# Editing an antibody Fv against an ASCH domain-containing protein

The target, an ASCH domain-containing protein from Trebonia sp.: MKALTVRQPWASLIMCGAKDVECRTWMTAYRGPLLIHAGLALDQGALTAHAHLVPGDLPRGVLLGTVTMTACVRDHPSPWAEPGGWHWVLADPVPFTVPVEYRGKLGLWDVPGRSITALATRGPGRT

The starting Fv, with heavy (HC) and light (LC) chains each numbered sequentially: VH: EVQLVESGGGLVKPGGSLRLSCAASGFTFSSYAMNWVRQAPGKGLEWVGRINSKSSNYPTDYAAPVKGRFTISRDDSKNTLYLQMNSLKSEDTAVYYCTTSGKIPGGPSPTNYWGQGTLVTVSS VL: QSVLTQPPSVSGAPGQRVTISCTGSSSNSAMRQSIYWYQQLPGTAPKLIIYGNSFRPSGVPDRFSASKSGPSASLAITGLQAEDEADYYCQSTDLSETVELVFGTGTKVTVL

A model of the two together, with the target as the first chain:
Amino acid sequence: MKALTVRQPWASLIMCGAKDVECRTWMTAYRGPLLIHAGLALDQGALTAHAHLVPGDLPRGVLLGTVTMTACVRDHPSPWAEPGGWHWVLADPVPFTVPVEYRGKLGLWDVPGRSITALATRGPGRT
Amino acid sequence: EVQLVESGGGLVKPGGSLRLSCAASGFTFSSYAMNWVRQAPGKGLEWVGRINSKSSNYPTDYAAPVKGRFTISRDDSKNTLYLQMNSLKSEDTAVYYCTTSGKIPGGPSPTNYWGQGTLVTVSS
Amino acid sequence: QSVLTQPPSVSGAPGQRVTISCTGSSSNSAMRQSIYWYQQLPGTAPKLIIYGNSFRPSGVPDRFSASKSGPSASLAITGLQAEDEADYYCQSTDLSETVELVFGTGTKVTVL
């Protein structure tokens, strides 16, 4: 499954459904399920501005869950859309019950499908 | 504080022309895309078009009813957005708003900003 | 042609709950996107009150709430007050060709 590493709190803002656009300098033709990985970096200014929308703990170095990659455009009107780049339009966040420790990578990268299944069966809520 | 002030509205005959202005302040105007949105009297909101930022080399997009008749431009040195309206029709009668697109720096939360609107009346 | 359909009007007494629907046709790609809600008080410009389907900007009272399920979105106002008498618009984007803003048909809320 494709994955994207995002700085906190932006990764958590995506997973809670508040942030519907991720901004990148490069476009993608990829559409469909996208894993959101919270990187190790923290944007302190964003945390101060948006602390009321995110949980008290901001997990880092983890897979948070999935969204759907729906479009990649330049002129999205979202209040999350930064100027001068590509707007990755995200929908339908499905967070994992427990964030999963996983090393991030640059760009659009791959998590093996067997790894996703193994990670999901380790979380709480397995029946 | 972000402010947008439209001007240039008025009465014009069908087939005439009019130029609207939107004066912007309180943000780095050249960095942001801007929209025009209109509202006919007693009717709903309708998107007119958009002009993108300087870094994108100012691409424009228009709603179908106005394509070929309306031209959006901007002067970043004056922090001003323009709407040139040609070949005006009675269905163009509306209050015209300028509005920000995308994230505006320095705001306390995700939002956008609208001007007060300027009335354009197209009548014989 | 993307169309977001809303009821023309809803009404309620002070303190009541009112809801406003926003629905797209099955061919409307805009309903795949985030829904925003605007309040337009009489004689004023629209003001954003909901972003990301369900989130309030700072300063918007928590008696405004919204949700989205499939091709349908809803705005709810609880504890209805006289100052809530306004026009309300849903808004999304149509990304099928260019990035087009798509507004709903609008709903007038009347406080009885």

All structures and outcomes here come from computational prediction, and none has been confirmed by experiment.

## HC N52Q and LC Y51W

What happens when an amide lengthens and an aromatic ring grows?

Result: The modelled interface improves, and both edits are kept. HC Gln52 still rests against target Asp75 but lacks the asparagine's hydrogen bond, while HC Arg50 and HC Ser53 gain bonds to that residue. In the framework, LC Trp51 adds target Leu53 to its contacts with Ala18 and Trp80. Either edit could be responsible.

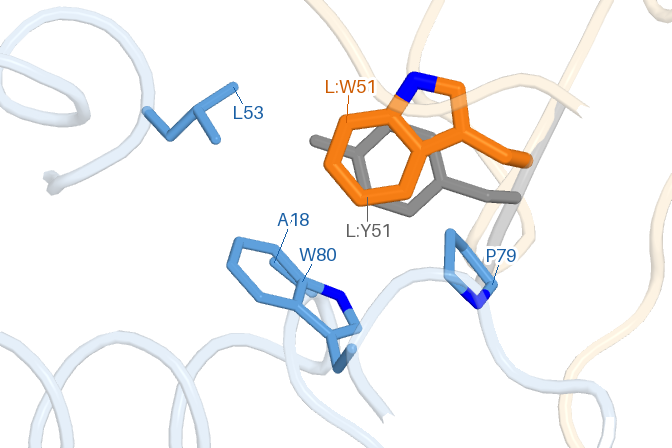
LC Y51W near target Ala18, Leu53 and Trp80, with the old side chain gray, the new one orange and target residues blue. Each close-up shows one of several predicted models, with close polar atoms joined by dashes; the description keeps to bonds found in a majority of the models.

## LC W51Y and LC T93F

What if tyrosine returns and CDR-L3 takes a phenylalanine?

Result: Predicted binding is stronger, and this mutant becomes the best design so far. LC Tyr51 gives up target Leu53. LC Phe93 packs against target His76 and Pro77, which threonine only grazed, and HC Ser101 and HC Gly102 gain hydrogen bonds to the target backbone. The ring plausibly fills a gap, though its effect is not isolated.

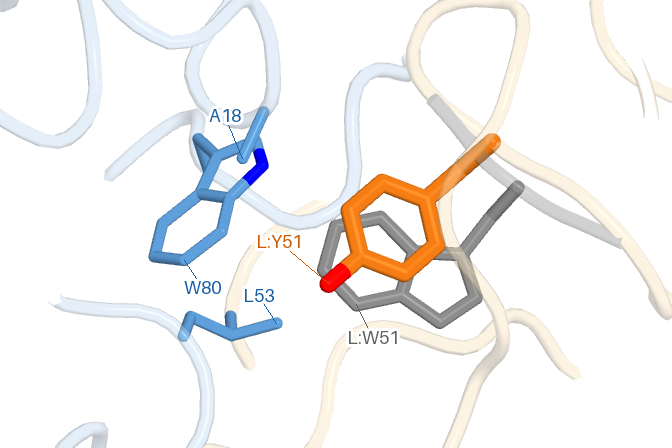
LC W51Y beside target Ala18, Leu53 and Trp80.

## HC K103E and LC V99I

How does a charge reversal in CDR-H3 fare alongside a larger aliphatic in CDR-L3?

Result: The pair is predicted to impair binding severely. HC Glu103 keeps a backbone bond to target Ala81 but loses the salt bridge to Glu82, leaving two acids together. LC Ile99 touches target Val73 and Pro77 just as valine did, so charge is the likelier cause.

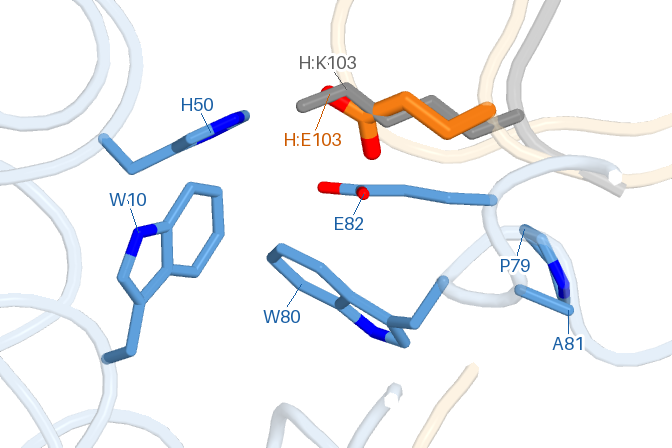
HC K103E with target Pro79, Trp80, Ala81 and Glu82.

## HC S101D and LC F55I

What comes of an acid in CDR-H3 and an isoleucine in CDR-L2?

Result: This mutant scores below the best design so far. HC Asp101 stays against target Pro77 without serine's hydrogen bond, and neighbouring HC Gly102 loses its bond to target Ser78. LC Ile55 retains target Ala18 and Leu53 but misses Cys16 and Gly17. Crowding by the acid or reduced coverage without the ring could each contribute.

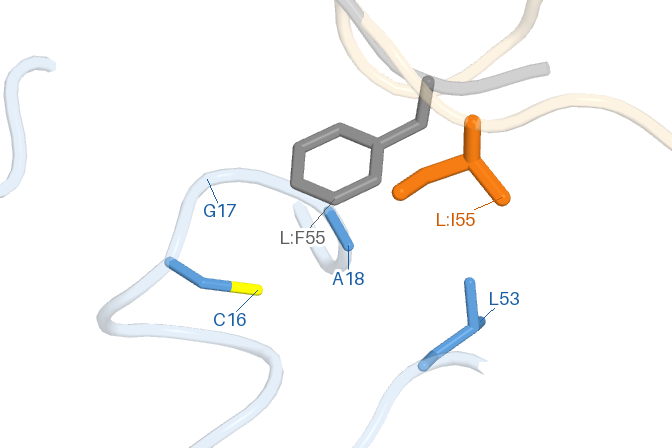
LC F55I facing target Cys16, Gly17, Ala18 and Leu53.

## HC S101G

What if this CDR-H3 position has no side chain?

Result: The edit is expected to enhance affinity and is carried forward. HC Gly101 gives up serine's hydrogen bond and hardly meets target Pro77, while LC Tyr51 gains contact with target Pro79. Perhaps the extra room or flexibility lets the loop settle better, outweighing a hydrogen bond.

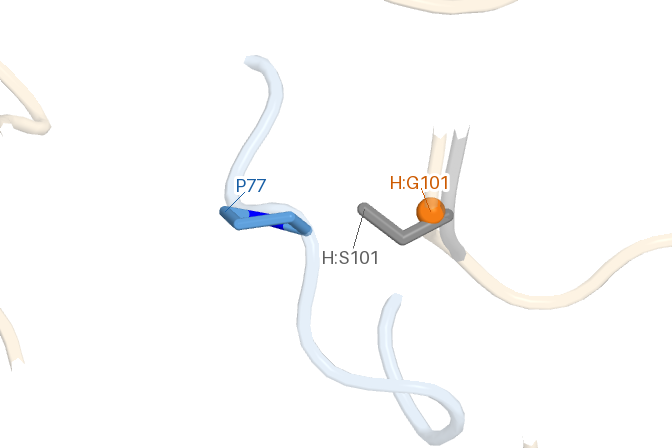
HC S101G next to target Pro77.

## HC Y32W and LC Y36S

What follows when one tyrosine grows and another shrinks?

Result: The modelled interface deteriorates sharply. In CDR-H1, HC Trp32 preserves the contact with target Pro83. In CDR-L1, LC Ser36 loses both the hydrogen bond to target Asp20 and the packing against Pro79. The salt bridge from HC Lys103 also disappears, although LC Arg32 gains one with target Asp92. The shortened side chain looks the likelier problem.

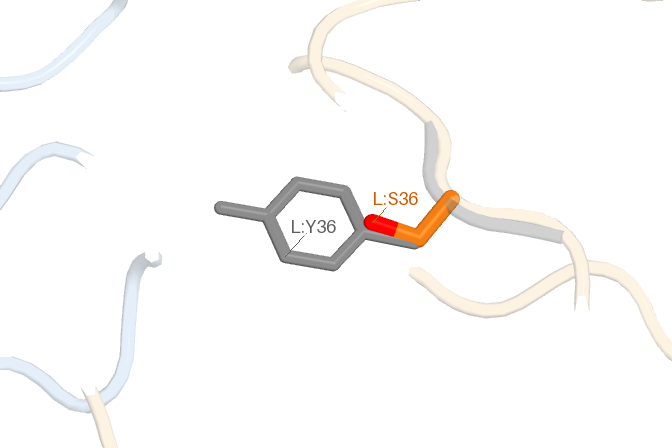
LC Y36S, with the old binder overlaid on the new pose and no target residue near enough to draw.

## HC K103S

How does a small, neutral residue do here?

Result: Predicted binding is much weaker. HC Ser103 touches target Pro79 but loses the backbone bond to Ala81, along with the packing and salt bridge at Glu82. Since glutamate also fared badly, the position appears to need lysine's reach and positive charge.

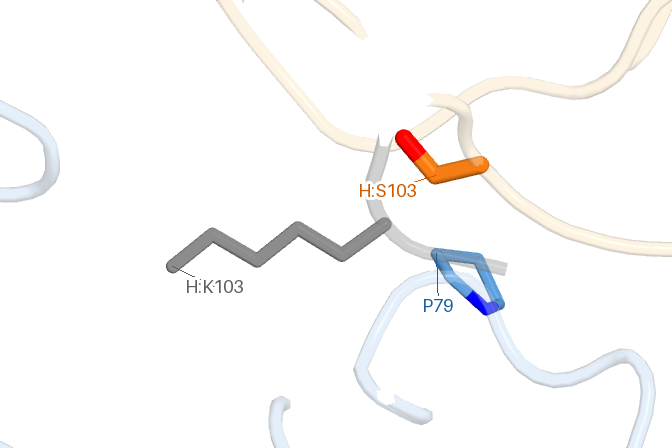
HC K103S near target Pro79, with the old binder overlaid on the new pose.

## HC Y32V and HC S55A

What do two smaller, nonpolar side chains do in CDR-H1 and CDR-H2?

Result: Together they are expected to reduce affinity. HC Val32 no longer holds target Pro83, and HC Ser31 loses it too. HC Ala55 picks up that proline, where serine only brushed target Gly84, but a methyl group is probably a poor substitute for an aromatic ring.

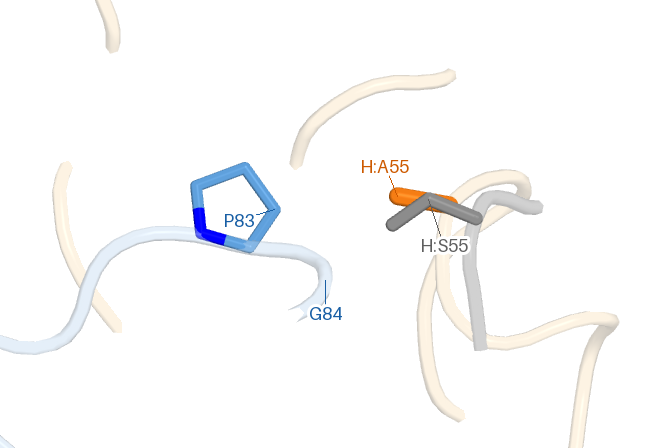
HC S55A beside target Pro83 and Gly84, with the old binder overlaid on the new pose.

## HC S56I and HC P110V

How are branched hydrophobic residues received in CDR-H2 and CDR-H3?

Result: The mutant scores far below the best design so far. HC Ile56 trades a hydrogen bond to target Asp75 for packing against Arg74. HC Val110 keeps proline's contacts with target Pro79 and Trp80. The acid's lost partner may matter, as may a looser CDR-H3 without proline.

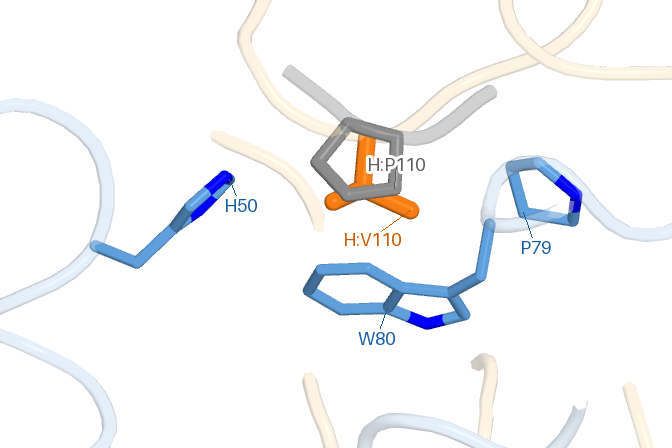
HC P110V against target Pro79 and Trp80.

## HC S31N

What does an amide in place of a hydroxyl do in CDR-H1?

Result: Predicted binding is essentially unchanged, and serine stays. HC Asn31 lies against target Pro83 as serine does, suggesting that this contact tolerates a modest change in size.

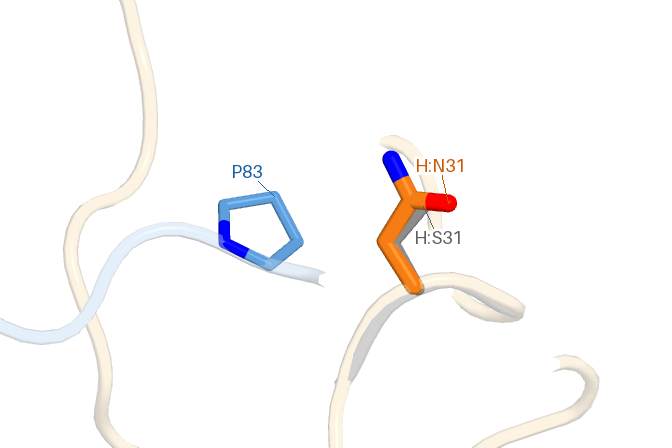
HC S31N beside target Pro83.

## HC S31I and HC G101Y

What happens with more bulk in both CDR-H1 and CDR-H3?

Result: A large drop in affinity is predicted. HC Ile31 keeps its contact with target Pro83. HC Tyr101 packs against target Pro77, but the backbone bonds from HC Gly102 to Pro77 and from HC Lys103 to target Ala81 vanish. The ring probably pushes the loop out of place.

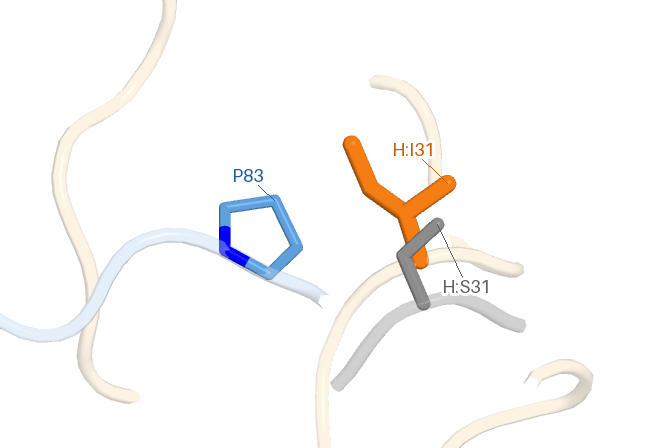
HC S31I beside target Pro83.

## HC S31T and LC L95F

And with threonine in CDR-H1 and a further ring in CDR-L3?

Result: The modelled interface deteriorates. HC Thr31 still meets target Pro83, and LC Phe95 adds target His76 to leucine's contacts with Ala71 and Val89. LC Tyr51 loses target Pro79, but the contacts offer no clear explanation.

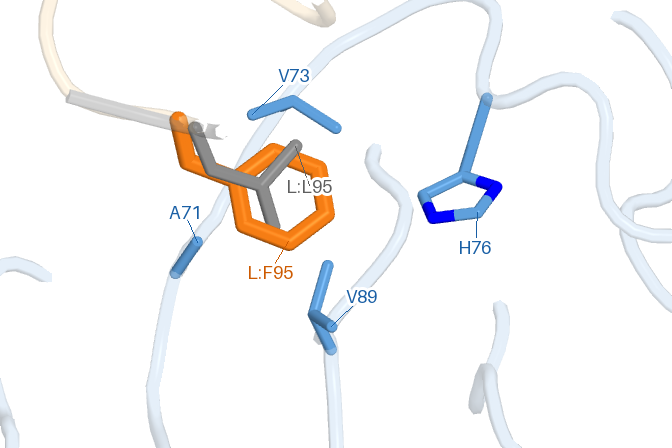
LC L95F among target Ala71, Val73, His76 and Val89.

## HC Y32N and HC G102N

How does asparagine fare in place of a tyrosine and a glycine?

Result: These edits are predicted to impair binding greatly. HC Asn32 loses target Pro83. HC Asn102 touches target Pro79 and keeps the backbone bond to Pro77 but loses the one to Ser78, while HC Lys103 loses its bond to target Ala81. Both the missing ring and a disturbed backbone fit may contribute.

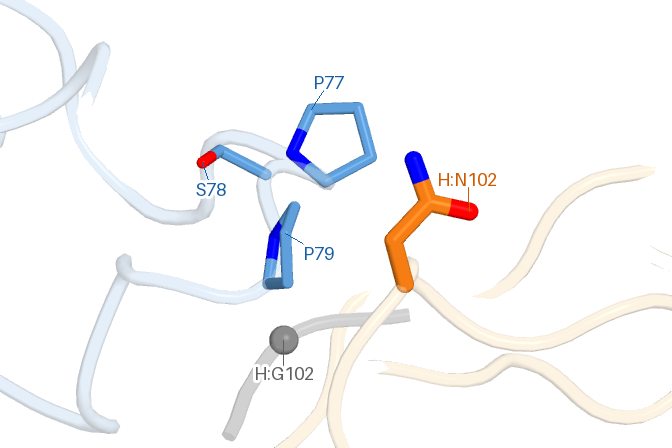
HC G102N near target Pro77, Ser78 and Pro79, with the old binder overlaid on the new pose.

## HC S53D and HC G101R

What about an acid in CDR-H2 and a base in CDR-H3?

Result: Predicted binding is far weaker. HC Asp53 loses both of serine's hydrogen bonds to target Asp75, plausibly through repulsion, and HC Arg50 and HC Ser56 lose theirs too. HC Arg101 reaches along target Pro77, Ser78 and Pro79 and bonds to the backbone of Ala81, yet HC Gly102 loses its bond to Pro77. The new contacts seem not to repay those lost.

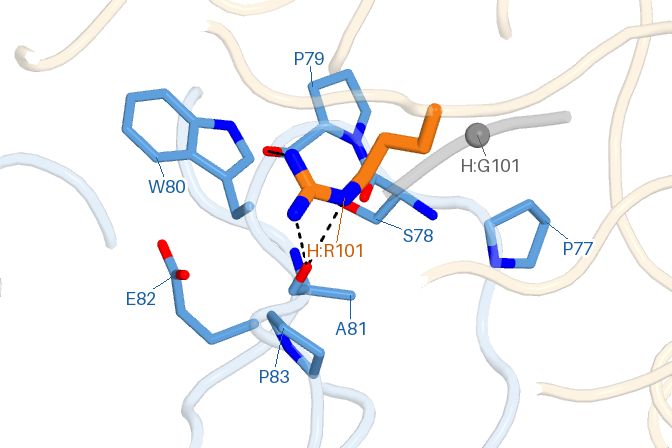
HC G101R along the target loop from Pro77 to Pro83.

## HC G102R and LC F93T

What if arginine moves one position along and threonine returns to CDR-L3?

Result: The combination is expected to reduce affinity steeply. HC Arg102 forms a salt bridge with target Asp75 and bonds to the backbone of His76, but glycine's backbone bonds disappear, as does the hold of HC Lys103 on target Ala81 and Glu82. LC Thr93 only skims target His76 and Pro77. Lost loop pairing and lost packing could both be at work.

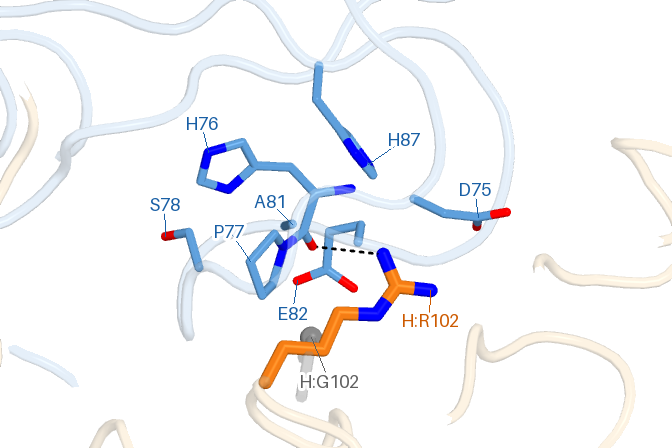
HC G102R near target Asp75, His76, Pro77 and Ser78.

## LC Y36S

What does this CDR-L1 edit do alone?

Result: It scores far below the best design so far. LC Ser36 again has no lasting contact with target Asp20 or Pro79, and LC Gln33 loses its hydrogen bond to target Thr70. This edit alone could account for the earlier decline with HC Y32W. Serine has a hydroxyl, but apparently the ring is needed both to position it and to cover the proline.

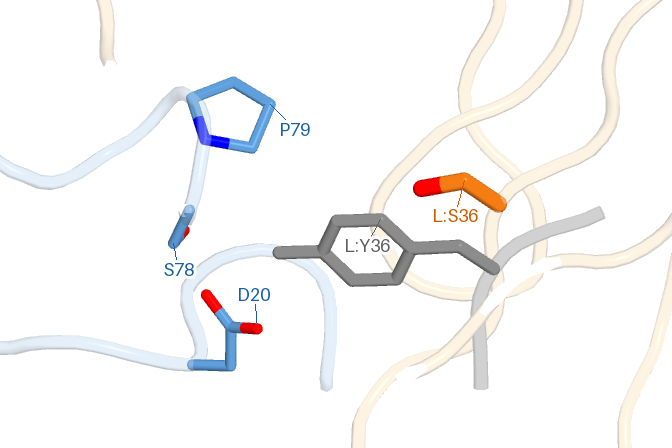
LC Y36S with target Asp20, Ser78 and Pro79.

## The best design and what the target wants

The best design overall carries HC N52Q, HC S101G and LC T93F. Its interface is confidently modelled, and its predicted binding is much stronger than that of the starting Fv.

Its sequence: VH: EVQLVESGGGLVKPGGSLRLSCAASGFTFSSYAMNWVRQAPGKGLEWVGRIQSKSSNYPTDYAAPVKGRFTISRDDSKNTLYLQMNSLKSEDTAVYYCTTGGKIPGGPSPTNYWGQGTLVTVSS VL: QSVLTQPPSVSGAPGQRVTISCTGSSSNSAMRQSIYWYQQLPGTAPKLIIYGNSFRPSGVPDRFSASKSGPSASLAITGLQAEDEADYYCQSFDLSETVELVFGTGTKVTVL

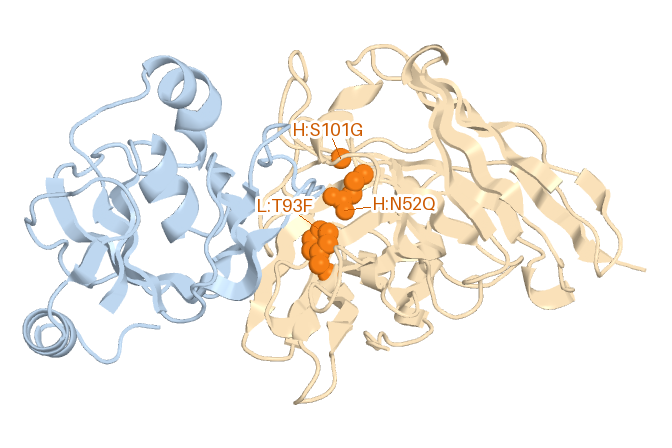
The final complex, with the target pale blue, the binder pale orange and side chains that differ from the start as orange spheres.

The predictions favor a close fit to the target loop from Asp75 to Pro83. In CDR-H3, that means glycine at HC 101, probably glycine at HC 102 for backbone pairing, and lysine at HC 103 facing target Glu82. Around target Asp75, they favor hydrogen-bond donors such as HC Arg50, HC Ser53 and HC Ser56.

They also favor aromatic rings at particular sites. The clearest is LC Tyr36, which spans target Asp20 and Pro79. Evidence from paired edits supports LC Phe93 against target His76 and Pro77, HC Tyr32 against Pro83, and LC Phe55 over Cys16 to Ala18. HC 31 accepts serine or asparagine.

The predictions argue against acids facing target Asp75 or Glu82, against shrinking those rings, and against bulk at HC 101 or HC 102, where added contacts come with the loss of backbone hydrogen bonds.